# Side-chain swaps in an antibody Fv against a PadR-like regulator

The target is a transcriptional regulator of the PadR-like family, from Alphaproteobacteria.

Target sequence: MSKIPELTTAEQQTLLAIMIQHPNAYGVSIRDEIKKRTDREYSFGSIYAVLERLEDRGLISSREGEATAARGGRKKQYFAITGPGQLALQASLRALDAMRDGLEIEGASA

Starting Fv, numbered sequentially along each chain: VH: QVQLQESGPGLVKPSETLSLTCTVSGFSASSYIWHWVRQAPGKGLEWLGVIYLLGITFYNTPFTSRLTISVDTSKNQFSLKLSSVTAADTAVYYCARQDDSSFDHWGQGTLVTVSS VL: EIVLTQSPDFQSVTPKEKVTITCRASQSVFSYLHWYQQKPDQSPKLLIKHASELASGIPSRFSGSGSGTDFTLTINSLEAEDAATYYCQQSYIFPWTFGQGTKLEIK

A model of the two together, with the target as the first chain:
């Protein structure tokens, strides 16, 4: 079994937000998704730093969207989880499930 | 040993909802990542979608408005609902387990015919 | 969406021959390409994972190679039981996709 990269909390949350919003995840929407679901408010700088690290490690890929006047003429950068990113996230989530085994927390199965 | 079994009605009328259940034995349905794949008669395999550990779903583009995949952990089952079916939805439907990045276990498949 | 194109669509082969099936991806999937065998009226069965790793219980006459966009499934000495349809599948980017299939018949 090959070694799977460790993920920080911010990296886990960012990968999950990207999966939730597939195929239209971008920096602003990722930050907003994490805030909506966890009440954790990352700065945009923090989110872009996390995205850069994930992309440098091959755990996400990016593409440019089209520029339009509605978006101020700038192209959006959209992100998608890669196969390696999926494996890293699976390992992280399975580790948490293993720690939860036998522990009864209300709403844990929801 | 992991075993997967699809079940549901074999005949569905046009415009109605196709509903299938995959029953899992040997492992908890919430512990793994589960997919639905279909195959129209005489045709190739078509990926429909997946449900991940936390209930996150991905659906193939043509199905995003019609497909729902869900998990019932109390029954160790996961389900597929495909609304507004037509004859084009006639196929053998398979449930499959993802291990690593591939489908290491498949159900036997169940034929669903959409016909008046 | 990543399109996988297999070649050939169909091949009739003599037992004991070496058979080669190719799969070409429309963009790189790195090594996230898997091969399945489907016999008539049966569910697909995993043969090769991650381009070249033999799945559990699969005979050593099967092998896979390639990375990026070009992949090959090889059957070194074809057996009569290998008559089936073979599919490649990528798991690099959603939606996951299959090739159109390659049907092998044995003379």
């Amino acid at each position: 079994m090959s070694k799977i990269p460790e993920l920080t909390t911010a990296e886990q949350q960012t990968l999950l937000a990207i999966m939730i919003q597939h195929p239209n995840a971008y920096g602003v929407s990722i930050r907003d998704e994490i805030k909506k679901r966890t009440d954790r408010e990352y700065s945009f700088g923090s989110i872009y730093a996390v995205l850069e690290r994930l992309e440098d490690r091959g755990l996400i890929s990016s593409r440019e969207g089209e520029a339009t006047a509605a978006r101020g003429g700038r192209k959006k950068q959209y992100f998608a989880i890669t196969g390696p990113g999926q494996l890293a996230l699976q390992a992280s989530l399975r580790a948490l499930d293993a720690m939860r085994d036998g522990l009864e927390i209300e709403g844990a199965s929801a | 040993q992991v075993q997967l079994q699809e079940s549901g009605p074999g005949l569905v009328k046009p415009s109605e909802t196709l509903s299938l259940t995959c029953t899992v034995s040997g492992f908890s349905a919430s512990s793994y990542i589960w997919h639905w794949v279909r195959q129209a008669p005489g045709k190739g395999l078509e990926w429909l979608g997946v449900i991940y550990l936390l209930g996150i779903t991905f659906y193939n583009t043509p199905f995003t408005s019609r497909l729902t995949i869900s998990v019932d952990t109390s029954k160790n089952q996961f389900s597929l609902k495909l609304s507004s079916v037509t004859a084009a939805d006639t196929a053998v439907y398979y449930c499959a387990r993802q291990d690593d990045s591939s489908f290491d276990h498949w159900g036997q498949g169940t034929l669903v015919t959409v016909s008046s | 969406e990543i399109v996988l194109t297999q070649s050939p669509d169909f091949q009739s082969v003599t037992p004991k021959e070496k058979v080669t099936i190719t799969c070409r991806a429309s963009q790189s999937v790195f090594s996230y390409l898997h091969w399945y065998q489907q016999k008539p009226d049966q569910s697909p069965k995993l043969l090769i994972k991650h381009a070249s790793e033999l799945a559990s219980g699969i005979p050593s006459r099967f092998s896979g190679s390639g990375s990026g966009t070009d992949f090959t499934l090889t059957i070194n000495s074809l057996e009569a039981e290998d008559a089936a349809t073979y599919y490649c599948q990528q798991s690099y980017i959603f939606p996951w996709t299959f090739g159109q299939g390659t049907k092998l018949e044995i003379k």

Every structure and binding effect here is a computed prediction, not a measurement.

## Heavy Y52H and light I93P

Problem: Heavy Y52 rests on target M19 and hydrogen-bonds to target Q86, while light I93 only grazes target S61, A80, I81 and T82. What is the net effect of heavy Y52H with light I93P?

Solution: A large net loss in predicted binding, with no reliable pose, so the start remains the parent sequence. Histidine may fall short of tyrosine's contacts, or proline may distort light CDR3.

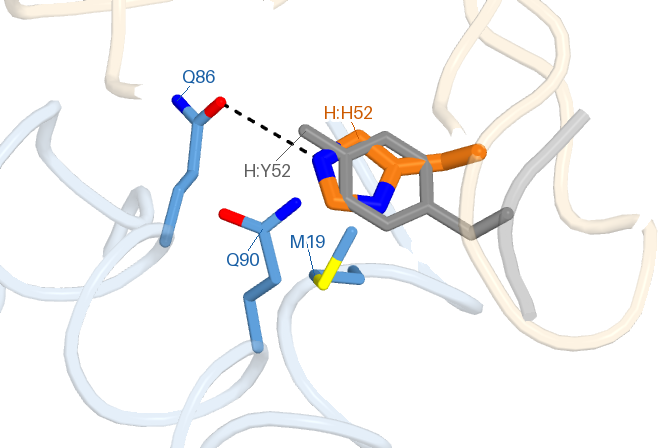
Heavy Y52H beside target M19, Q86 and Q90, with the old side chain gray, the new one orange and target residues blue. In every panel, a dashed line is a polar contact in that particular model; the text goes by what most predictions agree on, which may be fewer bonds.

## Heavy L53F and light Y32D/W96Y

Problem: Heavy L53 meets target L93, light Y32 covers target G83, P84 and L87, and light W96 brushes target Q86. Heavy L53F with light Y32D/W96Y: keep or toss?

Solution: Toss; predicted binding worsens sharply, and the mutant cannot be placed with confidence. A carboxylate facing a largely nonpolar patch is a plausible cause, though the swaps cannot be separated.

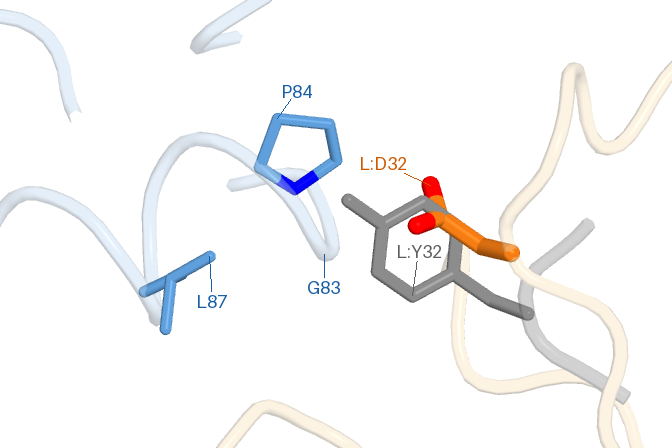
Light Y32D beside target G83, P84 and L87.

## Heavy Y52L/F58V and light Y32D

Problem: Heavy Y52 contacts target M19 and Q86, heavy F58 target M19 and H22, and light Y32 the patch around target P84. Does heavy Y52L/F58V with light Y32D favour or disfavour binding?

Solution: It strongly disfavours predicted binding, and no trustworthy complex emerges. Light Y32D recurs, adding to the suspicion, but two heavy-chain rings disappear as well.

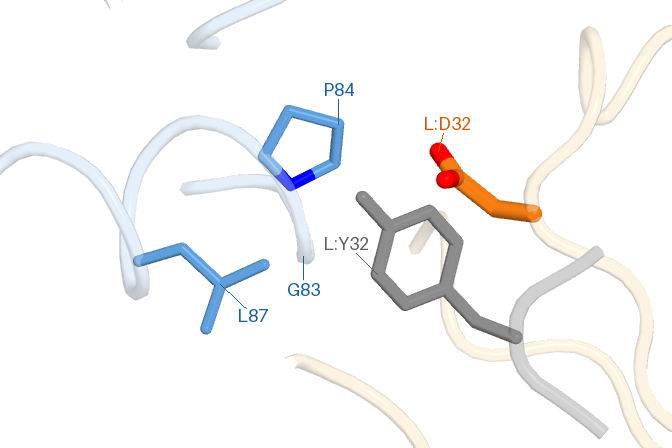
Light Y32D with target G83, P84 and L87.

## Light Y32L/F94Y

Problem: Light Y32 lies over target G83, P84 and L87. Light F94 touches target H22 and Q86, its backbone hydrogen-bonding to that histidine. Is the binder improved by light Y32L/F94Y?

Solution: It appears not; modelled binding is far worse and the pose is uncertain. Leucine may be a poor substitute for a flat ring, or the added hydroxyl at light 94 may not fit.

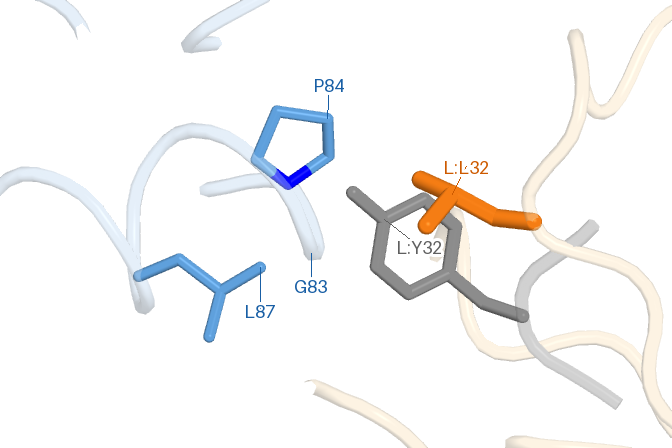
Light Y32L near target G83, P84 and L87.

## Heavy I33Y/Q98K and light Y92G

Problem: Heavy I33 leans on target Q90, and heavy Q98 skims target Q86 and Q90. Light Y92 sits against target T82 and P84, with a backbone-to-backbone hydrogen bond to target G83. Is heavy I33Y/Q98K with light Y92G likely to be harmful?

Solution: Yes, it is predicted to be very harmful, leaving no dependable pose. Glycine removes a ring and may loosen the bonded backbone, while the heavy swaps add bulk and charge. Any of these could be responsible.

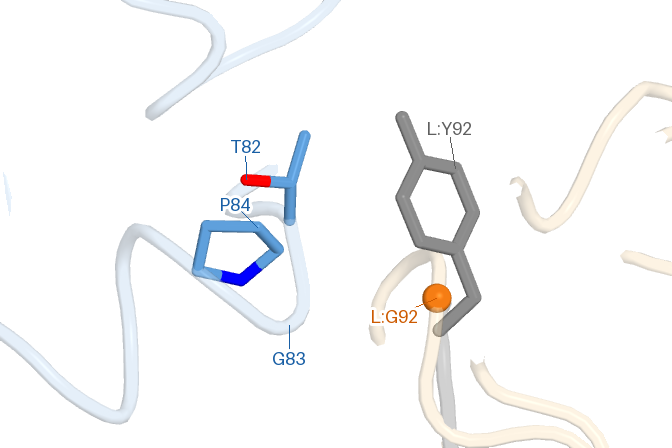
Light Y92G beside target T82, G83 and P84.

## Heavy F58T and light S91L

Problem: Heavy F58 presses on target M19 and H22, and light S91 just reaches target G83 and Q86. Does heavy F58T with light S91L improve binding, or is it a liability?

Solution: Neither; predicted binding is about the same, and the parent sequence stays. Heavy T58 has no lasting contact, and light Y32 and F94 lose some packing. New contacts from heavy Y52, L53 and L54 to target Q86, Q90 and L93, respectively, may compensate.

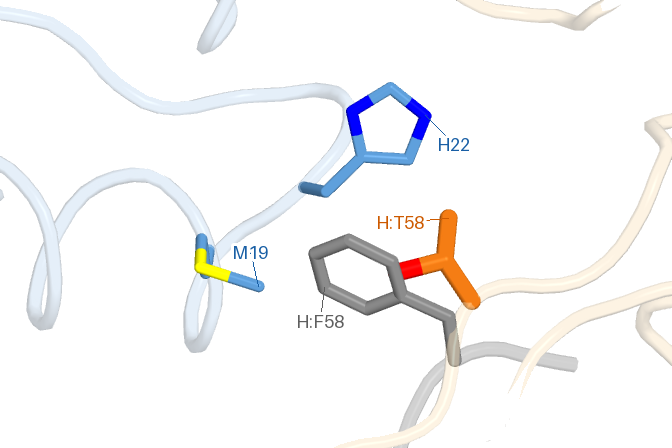
Heavy F58T beside target M19 and H22.

## Heavy Y52L/F58I

Problem: Heavy Y52 and F58 share target M19; the first also bonds to target Q86, and the second touches target H22. What is the net effect of heavy Y52L/F58I?

Solution: A net gain in predicted binding, and this mutant becomes the parent sequence. Heavy L52 packs against target M19 and Q86, and heavy I58 against target H22. The pose shifts, adding hydrogen bonds from the heavy S31 backbone to target R94 and from heavy Q98 to target Q86. These may outweigh the packing that light Y32 and F94 give up.

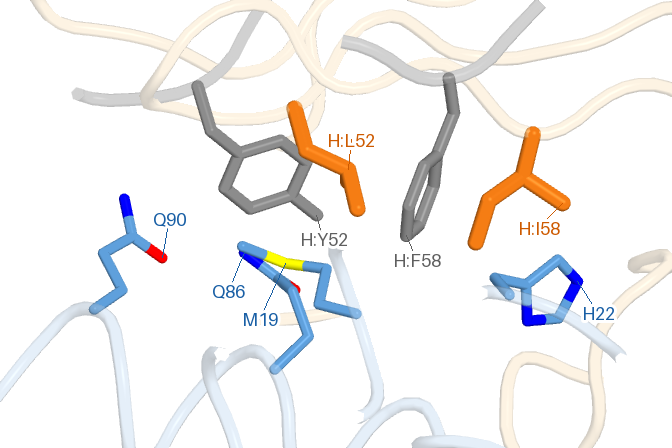
Heavy Y52L/F58I among target M19, H22, Q86 and Q90.

## Heavy I56V and light Y32R

Problem: Heavy I56 now rests on target M19, and light Y32 on target P84. Heavy I56V with light Y32R: keep or toss?

Solution: Toss; computed binding falls steeply, without a settled pose. Aromatic rings stack well on proline, and a flexible, charged arginine may not replace that fit. Shortening heavy I56 could also contribute.

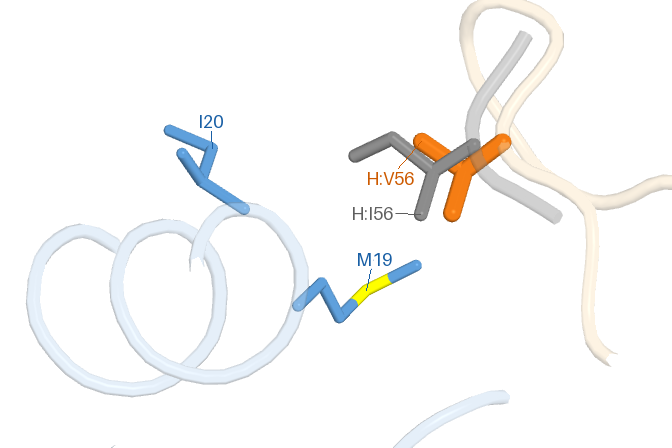
Heavy I56V beside target M19 and I20.

## Light Y32S/Y92H

Problem: Light Y32 and Y92 both touch target P84, and the latter also engages target T82 and G83. Does light Y32S/Y92H favour or disfavour binding?

Solution: It heavily disfavours binding in the prediction, and no convincing arrangement appears. Smaller polar side chains probably cover the target's proline less well.

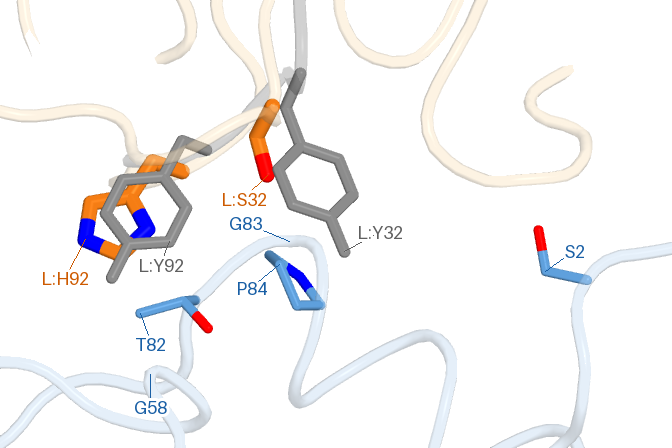
Light Y32S/Y92H with target S2, G58, T82, G83 and P84.

## Heavy L52V/L53D/I56L

Problem: Heavy L52 contacts target M19 and Q86, heavy L53 target Q90, and heavy I56 target M19. Is the binder improved by heavy L52V/L53D/I56L?

Solution: It appears not; predicted binding hardly changes, and the parent sequence stands. Heavy D53 hydrogen-bonds to target Q90 and forms a salt bridge with target R94. Heavy L56 keeps target M19, while heavy V52 loses it. The new polar bonds may only repay the cost of stripping water from a charge.

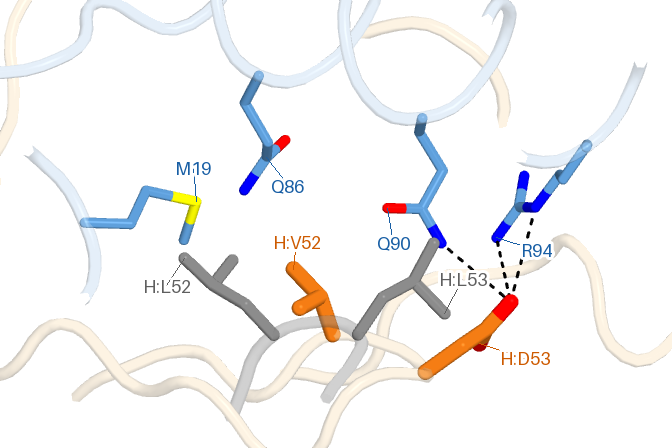
Heavy L52V/L53D near target M19, Q86, Q90 and R94.

## Light Y32S/E53T/Y92I

Problem: Light Y32 meets target P84, light Y92 spans target T82 to P84, and light E53 has no consistent partner. Is light Y32S/E53T/Y92I likely to be harmful?

Solution: Yes, severe harm is predicted, and the pose is unresolved. Losing both rings is a likelier cause than changing light E53, which lies outside the steady contacts.

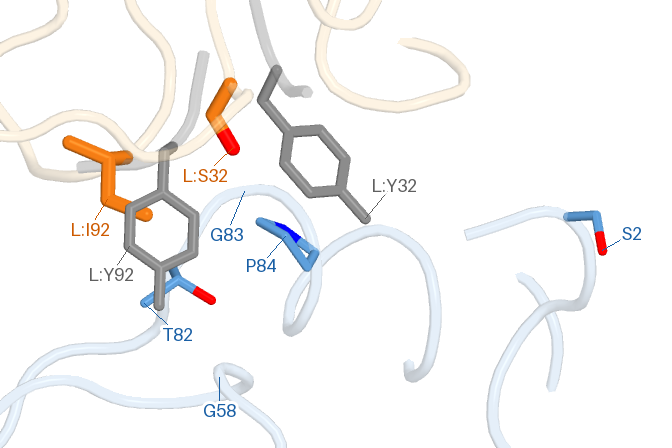
Light Y32S/Y92I with target S2, G58, T82, G83 and P84.

## Heavy I56W and light Y32V/Y92L

Problem: Heavy I56 touches target M19, while light Y32 and Y92 share target P84. Does heavy I56W with light Y32V/Y92L improve binding, or is it a liability?

Solution: It is a major predicted liability, with no credible placement. Hydrophobicity alone may not replace the light-chain tyrosines, although this mutant cannot tell us what the tryptophan does.

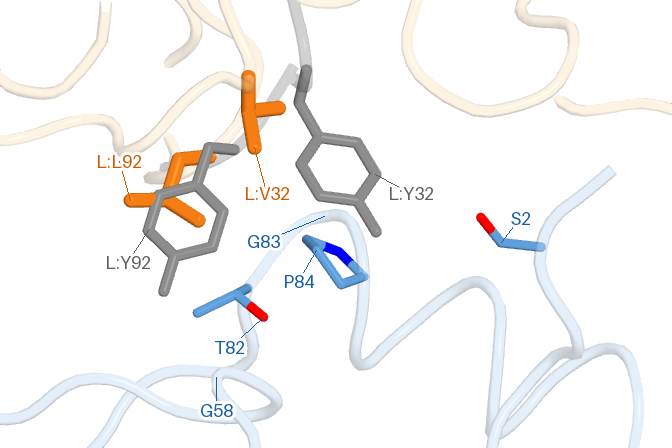
Light Y32V/Y92L with target S2, G58, T82, G83 and P84.

## Heavy L53F/I56W/D100N

Problem: Heavy L53 lies against target Q90, heavy I56 against target M19, and heavy D100 grazes target L87. What is the net effect of heavy L53F/I56W/D100N?

Solution: A net gain in modelled binding, so all three swaps enter the parent sequence. Heavy F53 reaches target Q90 and L93, and heavy W56 spreads over target L16, M19 and I20. Heavy N100 still only grazes target L87, and heavy Q98 loses its hydrogen bond. Broader nonpolar packing may explain the gain, as may removing a charge near leucine.

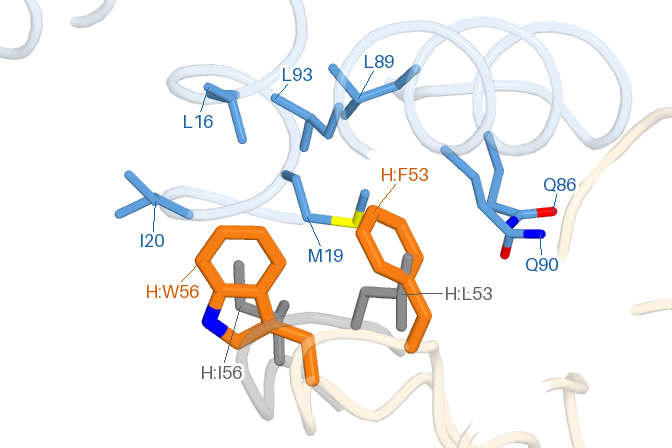
Heavy L53F/I56W among target L16, M19, I20, Q86, L89, Q90 and L93.

## Heavy L52V and light F94S

Problem: Heavy L52 contacts target M19 and Q86, and light F94 now sits on target T82 and G83. Heavy L52V with light F94S: keep or toss?

Solution: Toss; expected binding is far weaker, and no pose is secure. Heavy L52V appears earlier in a neutral mutant, so suspicion falls on the lost ring at light 94, though the surroundings differ.

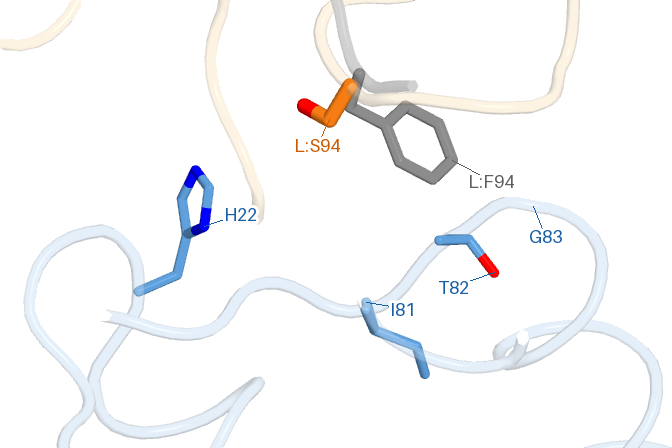
Light F94S beside target H22, I81, T82 and G83.

## Heavy N100D and light Y92F

Problem: Heavy N100 brushes target L87. Light Y92 touches target G58, T82 and P84 and keeps its backbone bond to target G83. Does heavy N100D with light Y92F favour or disfavour binding?

Solution: It disfavours predicted binding, and neither swap is kept. Light F92 retains those contacts except target G58. The missing hydroxyl, the restored charge near target L87, or both may account for the loss.

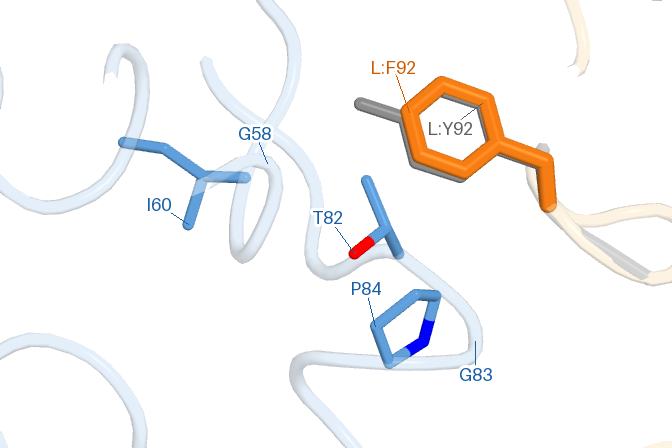
Light Y92F with target G58, I60, T82, G83 and P84.

## Heavy W56I/Q98R and light Y32D

Problem: Heavy W56 covers target L16, M19 and I20, heavy Q98 skims target Q86 and L87, and light Y32 meets target P84. Is heavy W56I/Q98R with light Y32D likely to be harmful?

Solution: Yes; predicted binding drops greatly, and the pose is in doubt. Isoleucine serves at heavy 56 in earlier parent sequences, making the two new charges the likelier culprits.

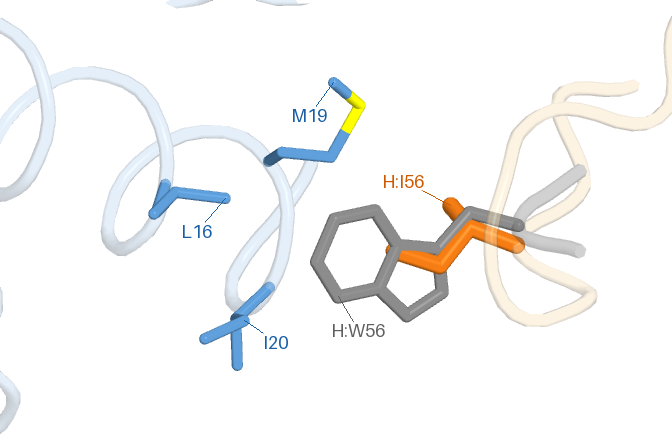
Heavy W56I near target L16, M19 and I20, with the mutant laid onto the parent sequence's pose.

## Heavy L52Y/W56I and light I93L

Problem: Heavy L52 touches target M19 and Q86, and heavy W56 target L16, M19 and I20. Light I93 scarcely reaches target S61 and T82. Does heavy L52Y/W56I with light I93L improve binding, or is it a liability?

Solution: It improves predicted binding and becomes the parent sequence. In a shifted pose, heavy Y52 rests on target M19, heavy I56 on target M19 and I20, and light L93 on target T82. Heavy N100 now packs against target L87, with a backbone hydrogen bond to target Q90, and light Y32 regains target G83. This reseating may more than repay the contacts lost, including that with target L16.

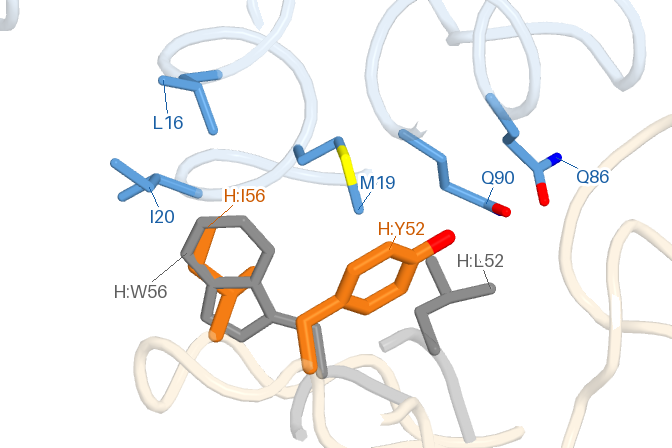
Heavy L52Y/W56I among target L16, M19, I20, Q86 and Q90.

## Light L93I/F94L

Problem: Light L93 leans on target T82, and light F94 on target I81 and Q86. Is the binder improved by light L93I/F94L?

Solution: It appears not; computed binding worsens, and the parent sequence stays. Light I93 only brushes target S61 and T82, light L94 lies against target H22 instead, and heavy N100 loses its backbone bond. A looser hold around target I81 and T82 may be the cause, through either swap.

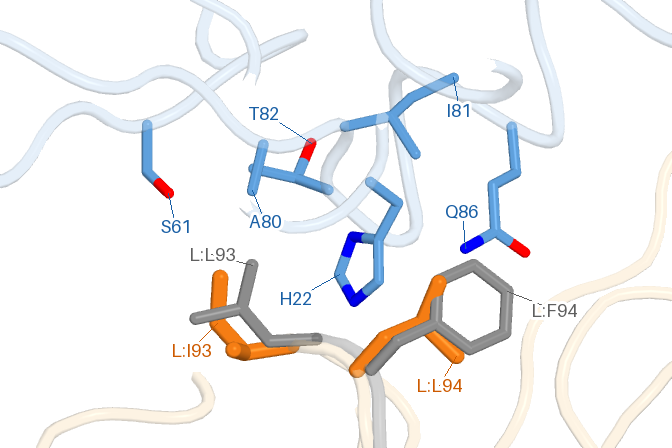
Light L93I/F94L with target H22, S61, A80, I81, T82 and Q86.

## What this target wants

The best design carries heavy L53F/F58I/D100N and light I93L. It is predicted to bind far better than the start, with a confidently modelled interface.

Final sequence: VH: QVQLQESGPGLVKPSETLSLTCTVSGFSASSYIWHWVRQAPGKGLEWLGVIYFLGITIYNTPFTSRLTISVDTSKNQFSLKLSSVTAADTAVYYCARQDNSSFDHWGQGTLVTVSS VL: EIVLTQSPDFQSVTPKEKVTITCRASQSVFSYLHWYQQKPDQSPKLLIKHASELASGIPSRFSGSGSGTDFTLTINSLEAEDAATYYCQQSYLFPWTFGQGTKLEIK

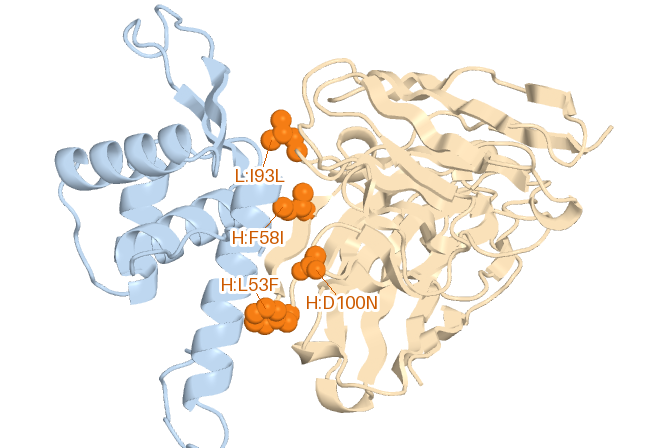
The whole final complex, with the target pale blue, the binder pale orange and side chains that differ from the start as orange spheres.

The predictions favour tyrosines at light 32 and 92 around target G83 and P84, with the backbone of light 92 bonded to that glycine. Beside them, they favour leucine at light 93 on target T82 and phenylalanine at light 94 on target I81 and Q86. Every mutant that replaces light Y32, Y92 or F94 fares worse, although always alongside other swaps. Small, aliphatic or charged replacements for those rings are best avoided.

The heavy chain appears more tolerant. Here the predictions favour largely nonpolar side chains: heavy Y52, I56 and I58 over target M19, I20 and H22, and heavy I33 and F53 on target Q90 and L93. They also lean towards neutral asparagine over aspartate at heavy 100, beside target L87. Neither a salt bridge nor a larger side chain guarantees better predicted binding, so each swap needs judging together with its neighbours and the pose they produce.